# A nanobody against a FABP domain-containing protein

How does a binder cover a greasy patch of protein while satisfying the polar groups along its edge? That is the problem posed by this site on a FABP domain-containing protein from Cyclophyllidea, where helices and loops expose nonpolar side chains beside backbone groups and charged residues.

Target sequence: MEKFLGIWKVESNEDFHKFLNHFGVPSPLARLVASFGSTTEFSRIDENTYEIAISSVKGKTQAAFKLGEEFNEKCSGDTLLKSKITIDNGVMKHFQYGGNDDITTTRTINGELMTVIYNVGDLTCSRIYKRCTK

Starting nanobody: QVKLEESGGGLVQAGGSLRLSCAASGRTFSEYQMGWFRQTPGKERELVAAINTDGSRTHYADSVKGRFTISRDNAKSTVYLQMNSLKPEDTAVYYCAALKSSSNKLYWGPGTQVTVSS

Backbone model:
Amino acid sequence: MEKFLGIWKVESNEDFHKFLNHFGVPSPLARLVASFGSTTEFSRIDENTYEIAISSVKGKTQAAFKLGEEFNEKCSGDTLLKSKITIDNGVMKHFQYGGNDDITTTRTINGELMTVIYNVGDLTCSRIYKRCTK
Amino acid sequence: QVKLEESGGGLVQAGGSLRLSCAASGRTFSEYQMGWFRQTPGKERELVAAINTDGSRTHYADSVKGRFTISRDNAKSTVYLQMNSLKPEDTAVYYCAALKSSSNKLYWGPGTQVTVSS
Repeated sequence: MEKFLGIWKVESNEDFHKFLNHFGVPSPLARLVASFGSTTEFSRIDENTYEIAISSVKGKTQAAFKLGEEFNEKCSGDTLLKSKITIDNGVMKHFQYGGNDDITTTRTINGELMTVIYNVGDLTCSRIYKRCTK
Repeated sequence: QVKLEESGGGLVQAGGSLRLSCAASGRTFSEYQMGWFRQTPGKERELVAAINTDGSRTHYADSVKGRFTISRDNAKSTVYLQMNSLKPEDTAVYYCAALKSSSNKLYWGPGTQVTVSS
């Protein structure tokens, strides 16, 4: 978890608008939203508890979690999903389920960059985040 | 609600420049993310450039990077698109679009025609 702590801002994406289309966002809106990206912050609340905070043009969400344990995660709008975050060999897997489609997100760090891969059904897309100080 | 009106379109020769303006009505312009889209007949609207609420972040389509510049003036409730080194491929109707945070709706202007002759 230590490598993931801090603030990350989207630097680029590949096909993220298609992820948004999958969940019913019309193409012009999906492309505009994807163009601004998001900020993801991982922080430590206590010894075994962390927080994920996501800020985008669609608003802010945050959730506390423990690695390997299910938690409720509020996503865009008022939808609550069941989620789980694990880290194996430096690879973070973020599972979100209980909605129409399960989402698996993989986060991998190389230096100051974090590669985020989204999988839902047959769709795969990615974003590149850069570590930032603010 | 925000209401948008584009201006500055017209006919220009390849290599020329145009500056599009999009005037917004309403006191909440500074709460809107803004984008320029373009559309040719038979194709979907494509995002050309985007700018966040305070202008600190911008985005450009690869086809226009280095040639187009988006900017905004919140005091005048206006967003601009400076288009330099224009190519015939840039010929399209250009639309201004606005998005407020937590909204699922884009607000559109009526569009302005840009025609680049070879």

Numbering runs sequentially along each chain rather than by an antibody scheme. All structures and binding outcomes here are computed, not measured.

Initially, the binder's framework residues F37, L47 and W108 cover the target's helical P28, R31 and L32. CDR1 and CDR2 surround target F36, while CDR3 rests on target P28, L29 and L32 and hydrogen-bonds to target V57 and K58. Each design mutates the baseline, the best binder so far.

## 1. S101F

With S101F, predicted association with the target deteriorates sharply. The CDR3 serine only grazes target V57, and the variant yields no reliable complex. A phenyl ring may be too bulky beside this target loop. The baseline stays.

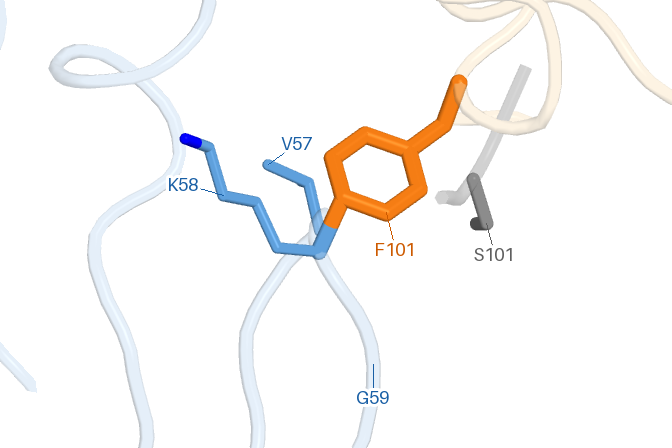
S101F near target V57, K58 and G59, with the old side chain gray, the new one orange and target residues blue. The close-ups each come from a single predicted structure, whose polar contacts are dashed; the text counts only contacts that most of the models share.

## 2. Q33P/T53S

The Q33P/T53S variant is predicted to bind about as well as the baseline, and is set aside. In CDR1, proline lies against target F36 and V57 as glutamine does, suggesting that nonpolar contact suffices there. Neither residue at CDR2 position 53 holds a lasting contact.

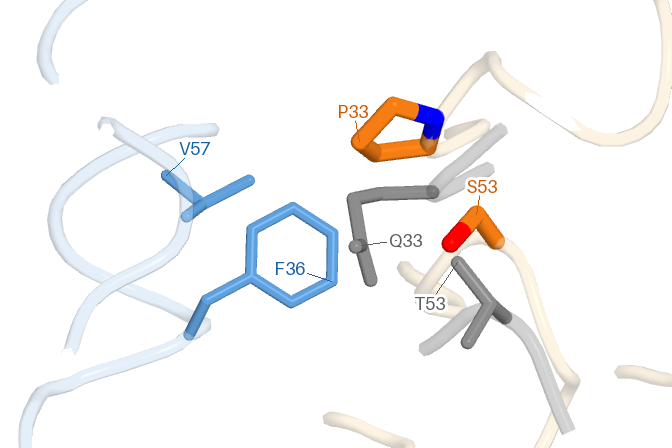
Q33P/T53S with target F36 and V57.

## 3. S102E/N104I

S102E/N104I presumably makes the binder far inferior to the baseline. In CDR3, S102 forms a backbone hydrogen bond with target V57, and N104 bonds to target K58. The variant has no dependable pose. Either mutation could disturb this polar pairing, and both are dropped.

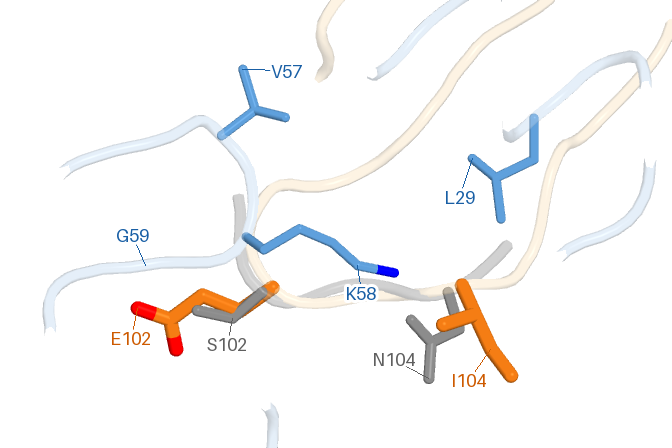
S102E/N104I with target L29, V57, K58 and G59.

## 4. L99Q/K105Y

The L99Q/K105Y variant is computed to be a worse binder than the baseline. In CDR3, L99 touches target L29 and L32, while K105 has no stable partner. Without a trustworthy model of the variant, the cause remains open. Neither mutation is kept.

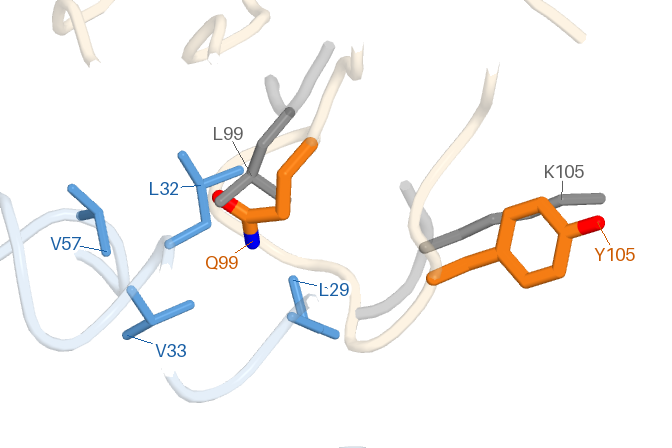
L99Q/K105Y with target L29, L32, V33 and V57.

## 5. A50P/L106I

The A50P/L106I variant is expected to bind less tightly than the baseline, which stands. A50 in CDR2 sits against target F36, and L106 in CDR3 against target P28 and L29. No clear pose emerges. Proline restricts the backbone and isoleucine branches close to it, so either might spoil the fit.

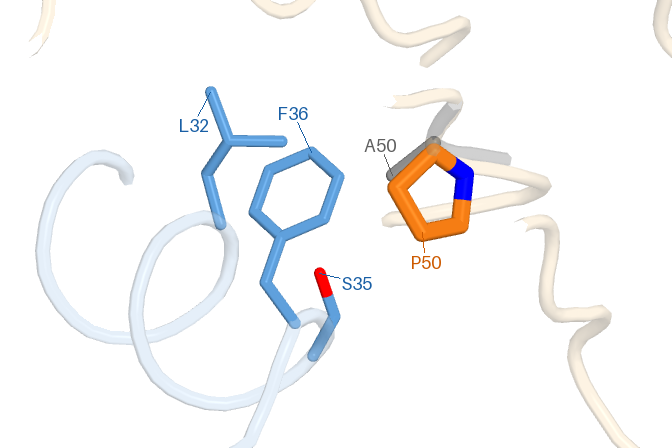
A50P with target L32, S35 and F36.

## 6. R57Q

With R57Q, modelled association improves. The CDR2 arginine hydrogen-bonds to the backbone of target V10, whereas glutamine bonds to that of target G37. The shorter, neutral amide plausibly suits this backbone group next to target F36. This design becomes the baseline.

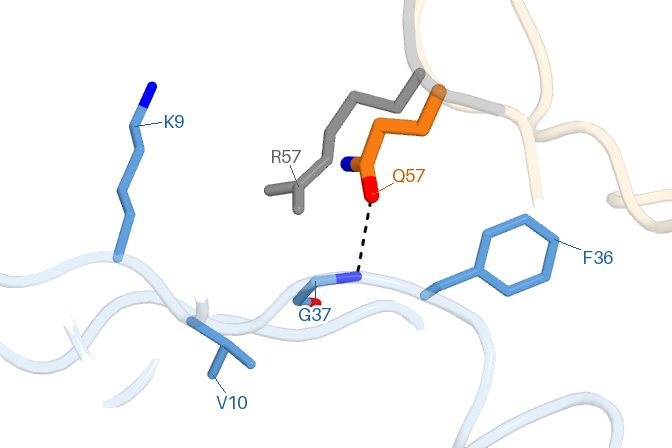
R57Q with target K9, V10, F36 and G37.

## 7. Q33I

Next to the baseline, the Q33I variant is predicted to bind about equally well. Isoleucine keeps the CDR1 contacts with target F36 and V57 and adds target L32. Binder Q57 also gains contact with target F36, and binder S101 a backbone hydrogen bond to target K58. The additions bring no clear benefit, and the baseline is unchanged.

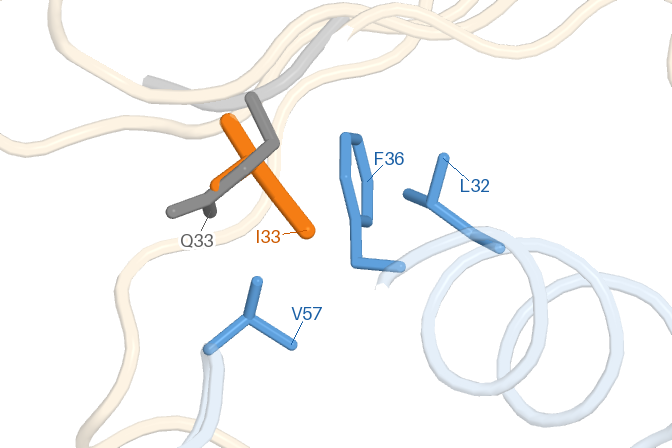
Q33I with target L32, F36 and V57.

## 8. N104G

N104G presumably leaves the binder far inferior to the baseline, and is discarded. Glycine removes the CDR3 side chain that bonds to target K58, and no reliable complex results. Beyond that bond, the lost bulk and added loop flexibility may matter.

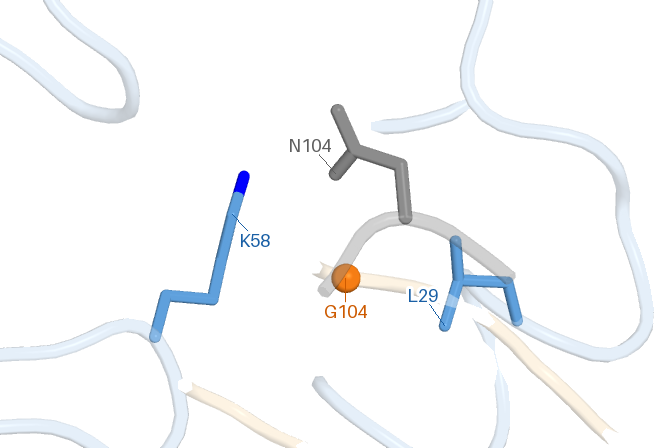
N104G with target L29 and K58.

## 9. Q33F/T58I

The Q33F/T58I variant is modelled as about as good a binder as the baseline, and is not adopted. Phenylalanine meets the same target F36 and V57 as glutamine, so position 33 appears tolerant of size. Binder position 58, in CDR2, makes no persistent contact with either side chain.

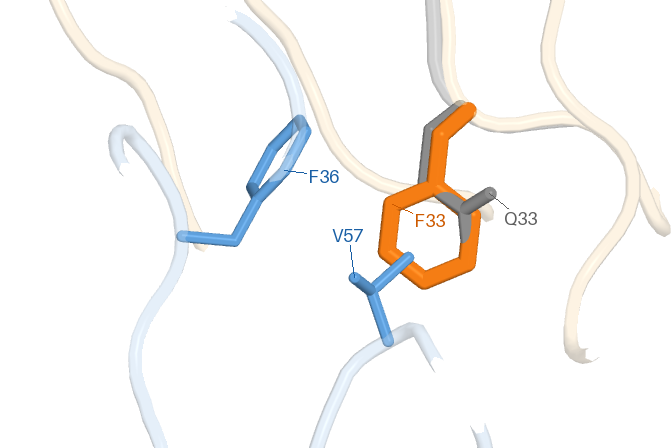
Q33F with target F36 and V57.

## 10. L99N

The L99N variant is expected to bind more tightly than the baseline, and replaces it. Asparagine retains target L29 but gives up target L32, while binder N104 loses its hydrogen bond to target K58. These losses do not explain the gain. The similar but longer glutamine fares worse in design 4, though K105Y confounds that comparison.

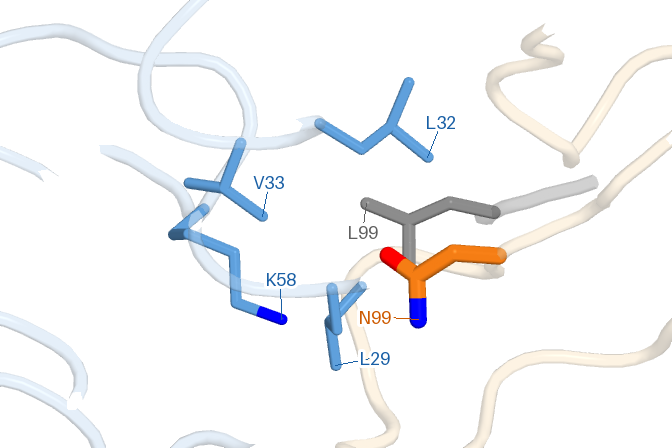
L99N with target L29, L32, V33 and K58.

## 11. I51G/S101Y

With I51G/S101Y, predicted association deteriorates. CDR2 position 51 only brushes target F36, before and after. In this baseline, S101 touches target K58 and makes a backbone hydrogen bond to it; tyrosine lies against target V57 and K58 but lacks the bond. As with S101F, a ring may fit poorly, although glycine could also loosen CDR2. Both mutations are dropped.

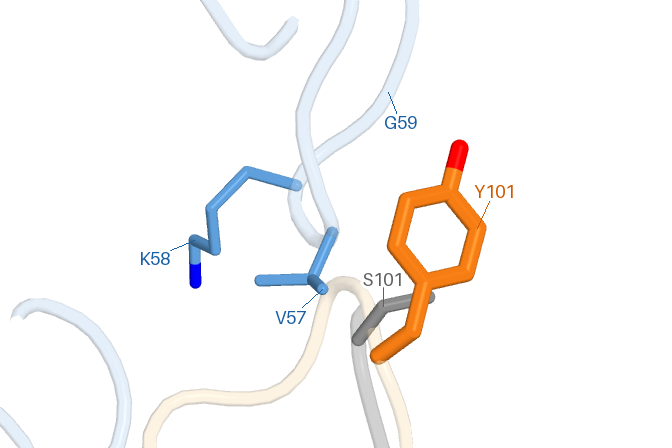
S101Y with target V57, K58 and G59.

## 12. Q33I/T53D

The Q33I/T53D variant is predicted to bind better than the baseline. Glutamine here touches only target F36; isoleucine adds target L32 and V57, and binder Q57 gains contact with target F36. Position 53 still has no regular partner. Broader nonpolar cover could help, but Q33I alone is neutral on an earlier baseline, so the credit cannot be assigned. Both mutations carry forward.

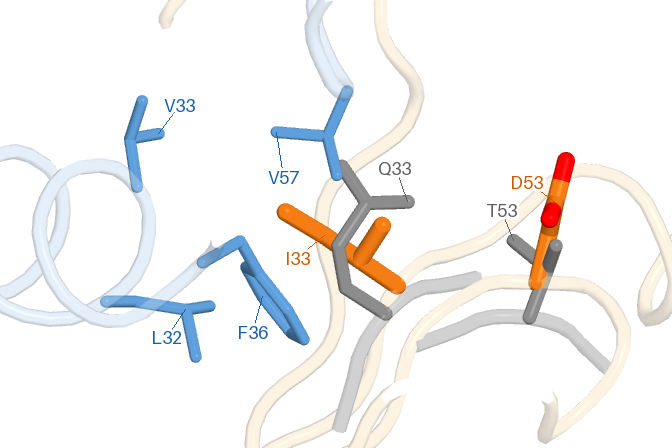
Q33I/T53D with target L32, V33, F36 and V57.

## 13. G35D/S103A

G35D/S103A presumably makes the binder far inferior to the baseline. In CDR3, alanine preserves serine's backbone hydrogen bond to target K58, though binder S101 stops leaning on that lysine. In CDR1, aspartate presses against target L32, which glycine hardly reaches. Burying a charge beside leucine is a plausible cost, but is not tested alone. The baseline stays.

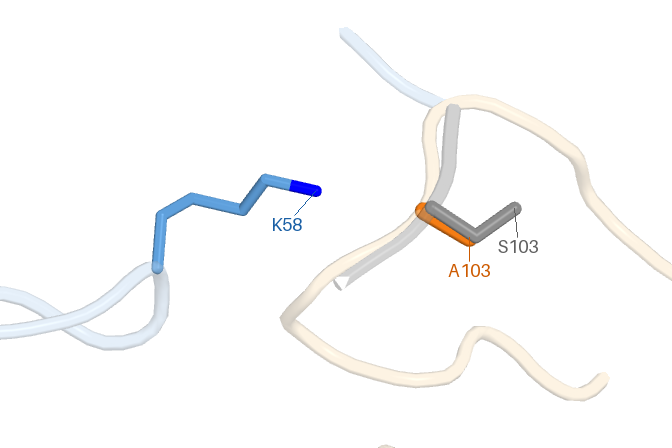
S103A with target K58.

## 14. K105T

The K105T variant is computed to be about as good a binder as the baseline, and is not kept. Both side chains merely skim target L29, suggesting that this CDR3 position contributes little.

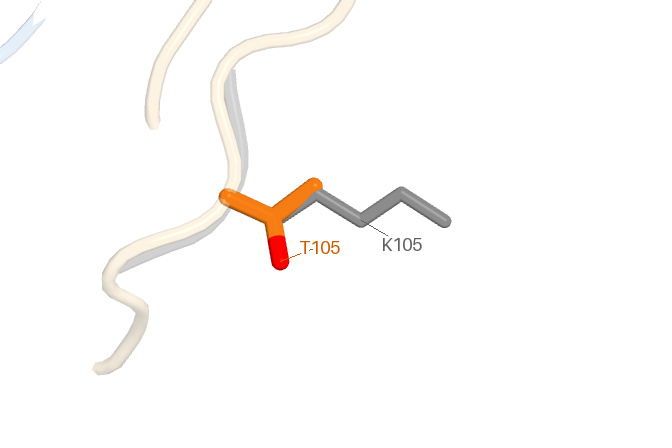
K105T, with no target residue close enough to be drawn.

## 15. H59Q/N104L

The H59Q/N104L variant is expected to bind less tightly than the baseline. In CDR2, glutamine keeps histidine's contact with target S35. N104 lightly touches target G24, V25, P26, L29 and K58, whereas leucine settles on V25 alone, and binder N99 gains a hydrogen bond to target K58. These contacts do not account for the decline, and both mutations are dropped.

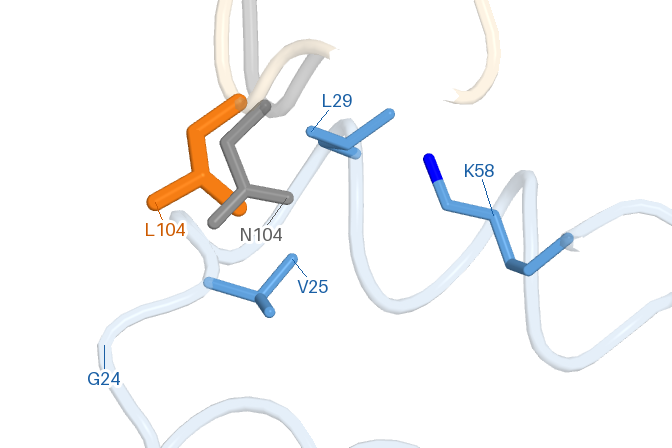
N104L with target G24, V25, L29 and K58.

## 16. I33L/N104W

With I33L/N104W, modelled association improves. Leucine keeps target F36 and V57 but releases target L32. Tryptophan turns asparagine's glancing contacts into packing against target V25, L29, V33 and K58. Binder N99 gains a hydrogen bond to that lysine, while binder S101 no longer packs against it. The broad indole plausibly spans a nonpolar surface that L104 cannot, although its effect is not separated from that of I33L. Both mutations are kept.

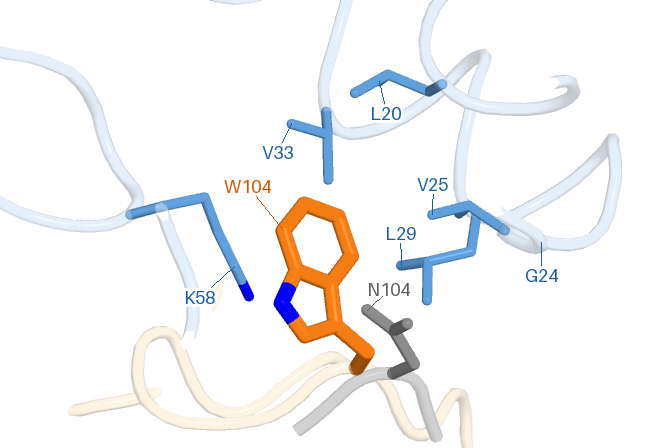
N104W with target L20, G24, V25, L29, V33 and K58.

## What the target wants from a binder

Design 16 is the best overall. It carries Q33L, T53D, R57Q, L99N and N104W, has a confidently modelled interface, and is predicted to bind far better than the starting nanobody.

Final sequence: QVKLEESGGGLVQAGGSLRLSCAASGRTFSEYLMGWFRQTPGKERELVAAINDDGSQTHYADSVKGRFTISRDNAKSTVYLQMNSLKPEDTAVYYCAANKSSSWKLYWGPGTQVTVSS

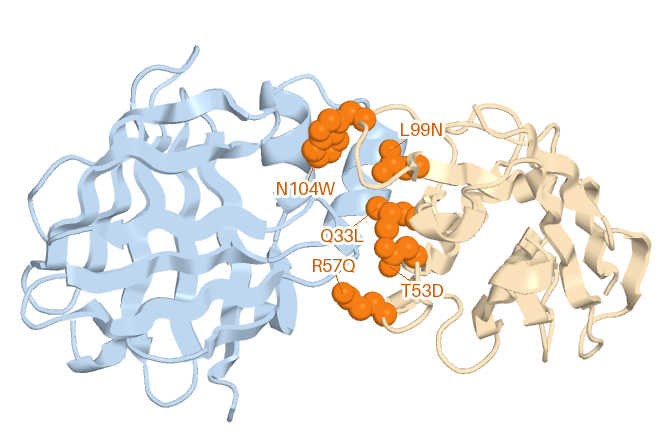
The whole final complex, with the target pale blue, the binder pale orange and side chains that differ from the start as orange spheres.

The predictions favor nonpolar cover for the target's helical face, supplied by binder F37, L47, L106 and W108, with a broad aromatic at 104 reaching target V25, L29 and V33. Binder L33, A50 and N52 enclose target F36, and position 33 accepts several shapes.

At the edges, they favor neutral polar residues: binder Q57 for the backbone of target G37, and N99 with the small S101 and S103 for target K58. They disfavor glycine at 104 and aromatic rings at 101. Aspartate at 35 and proline at 50 also warrant caution, though each appears only alongside another mutation.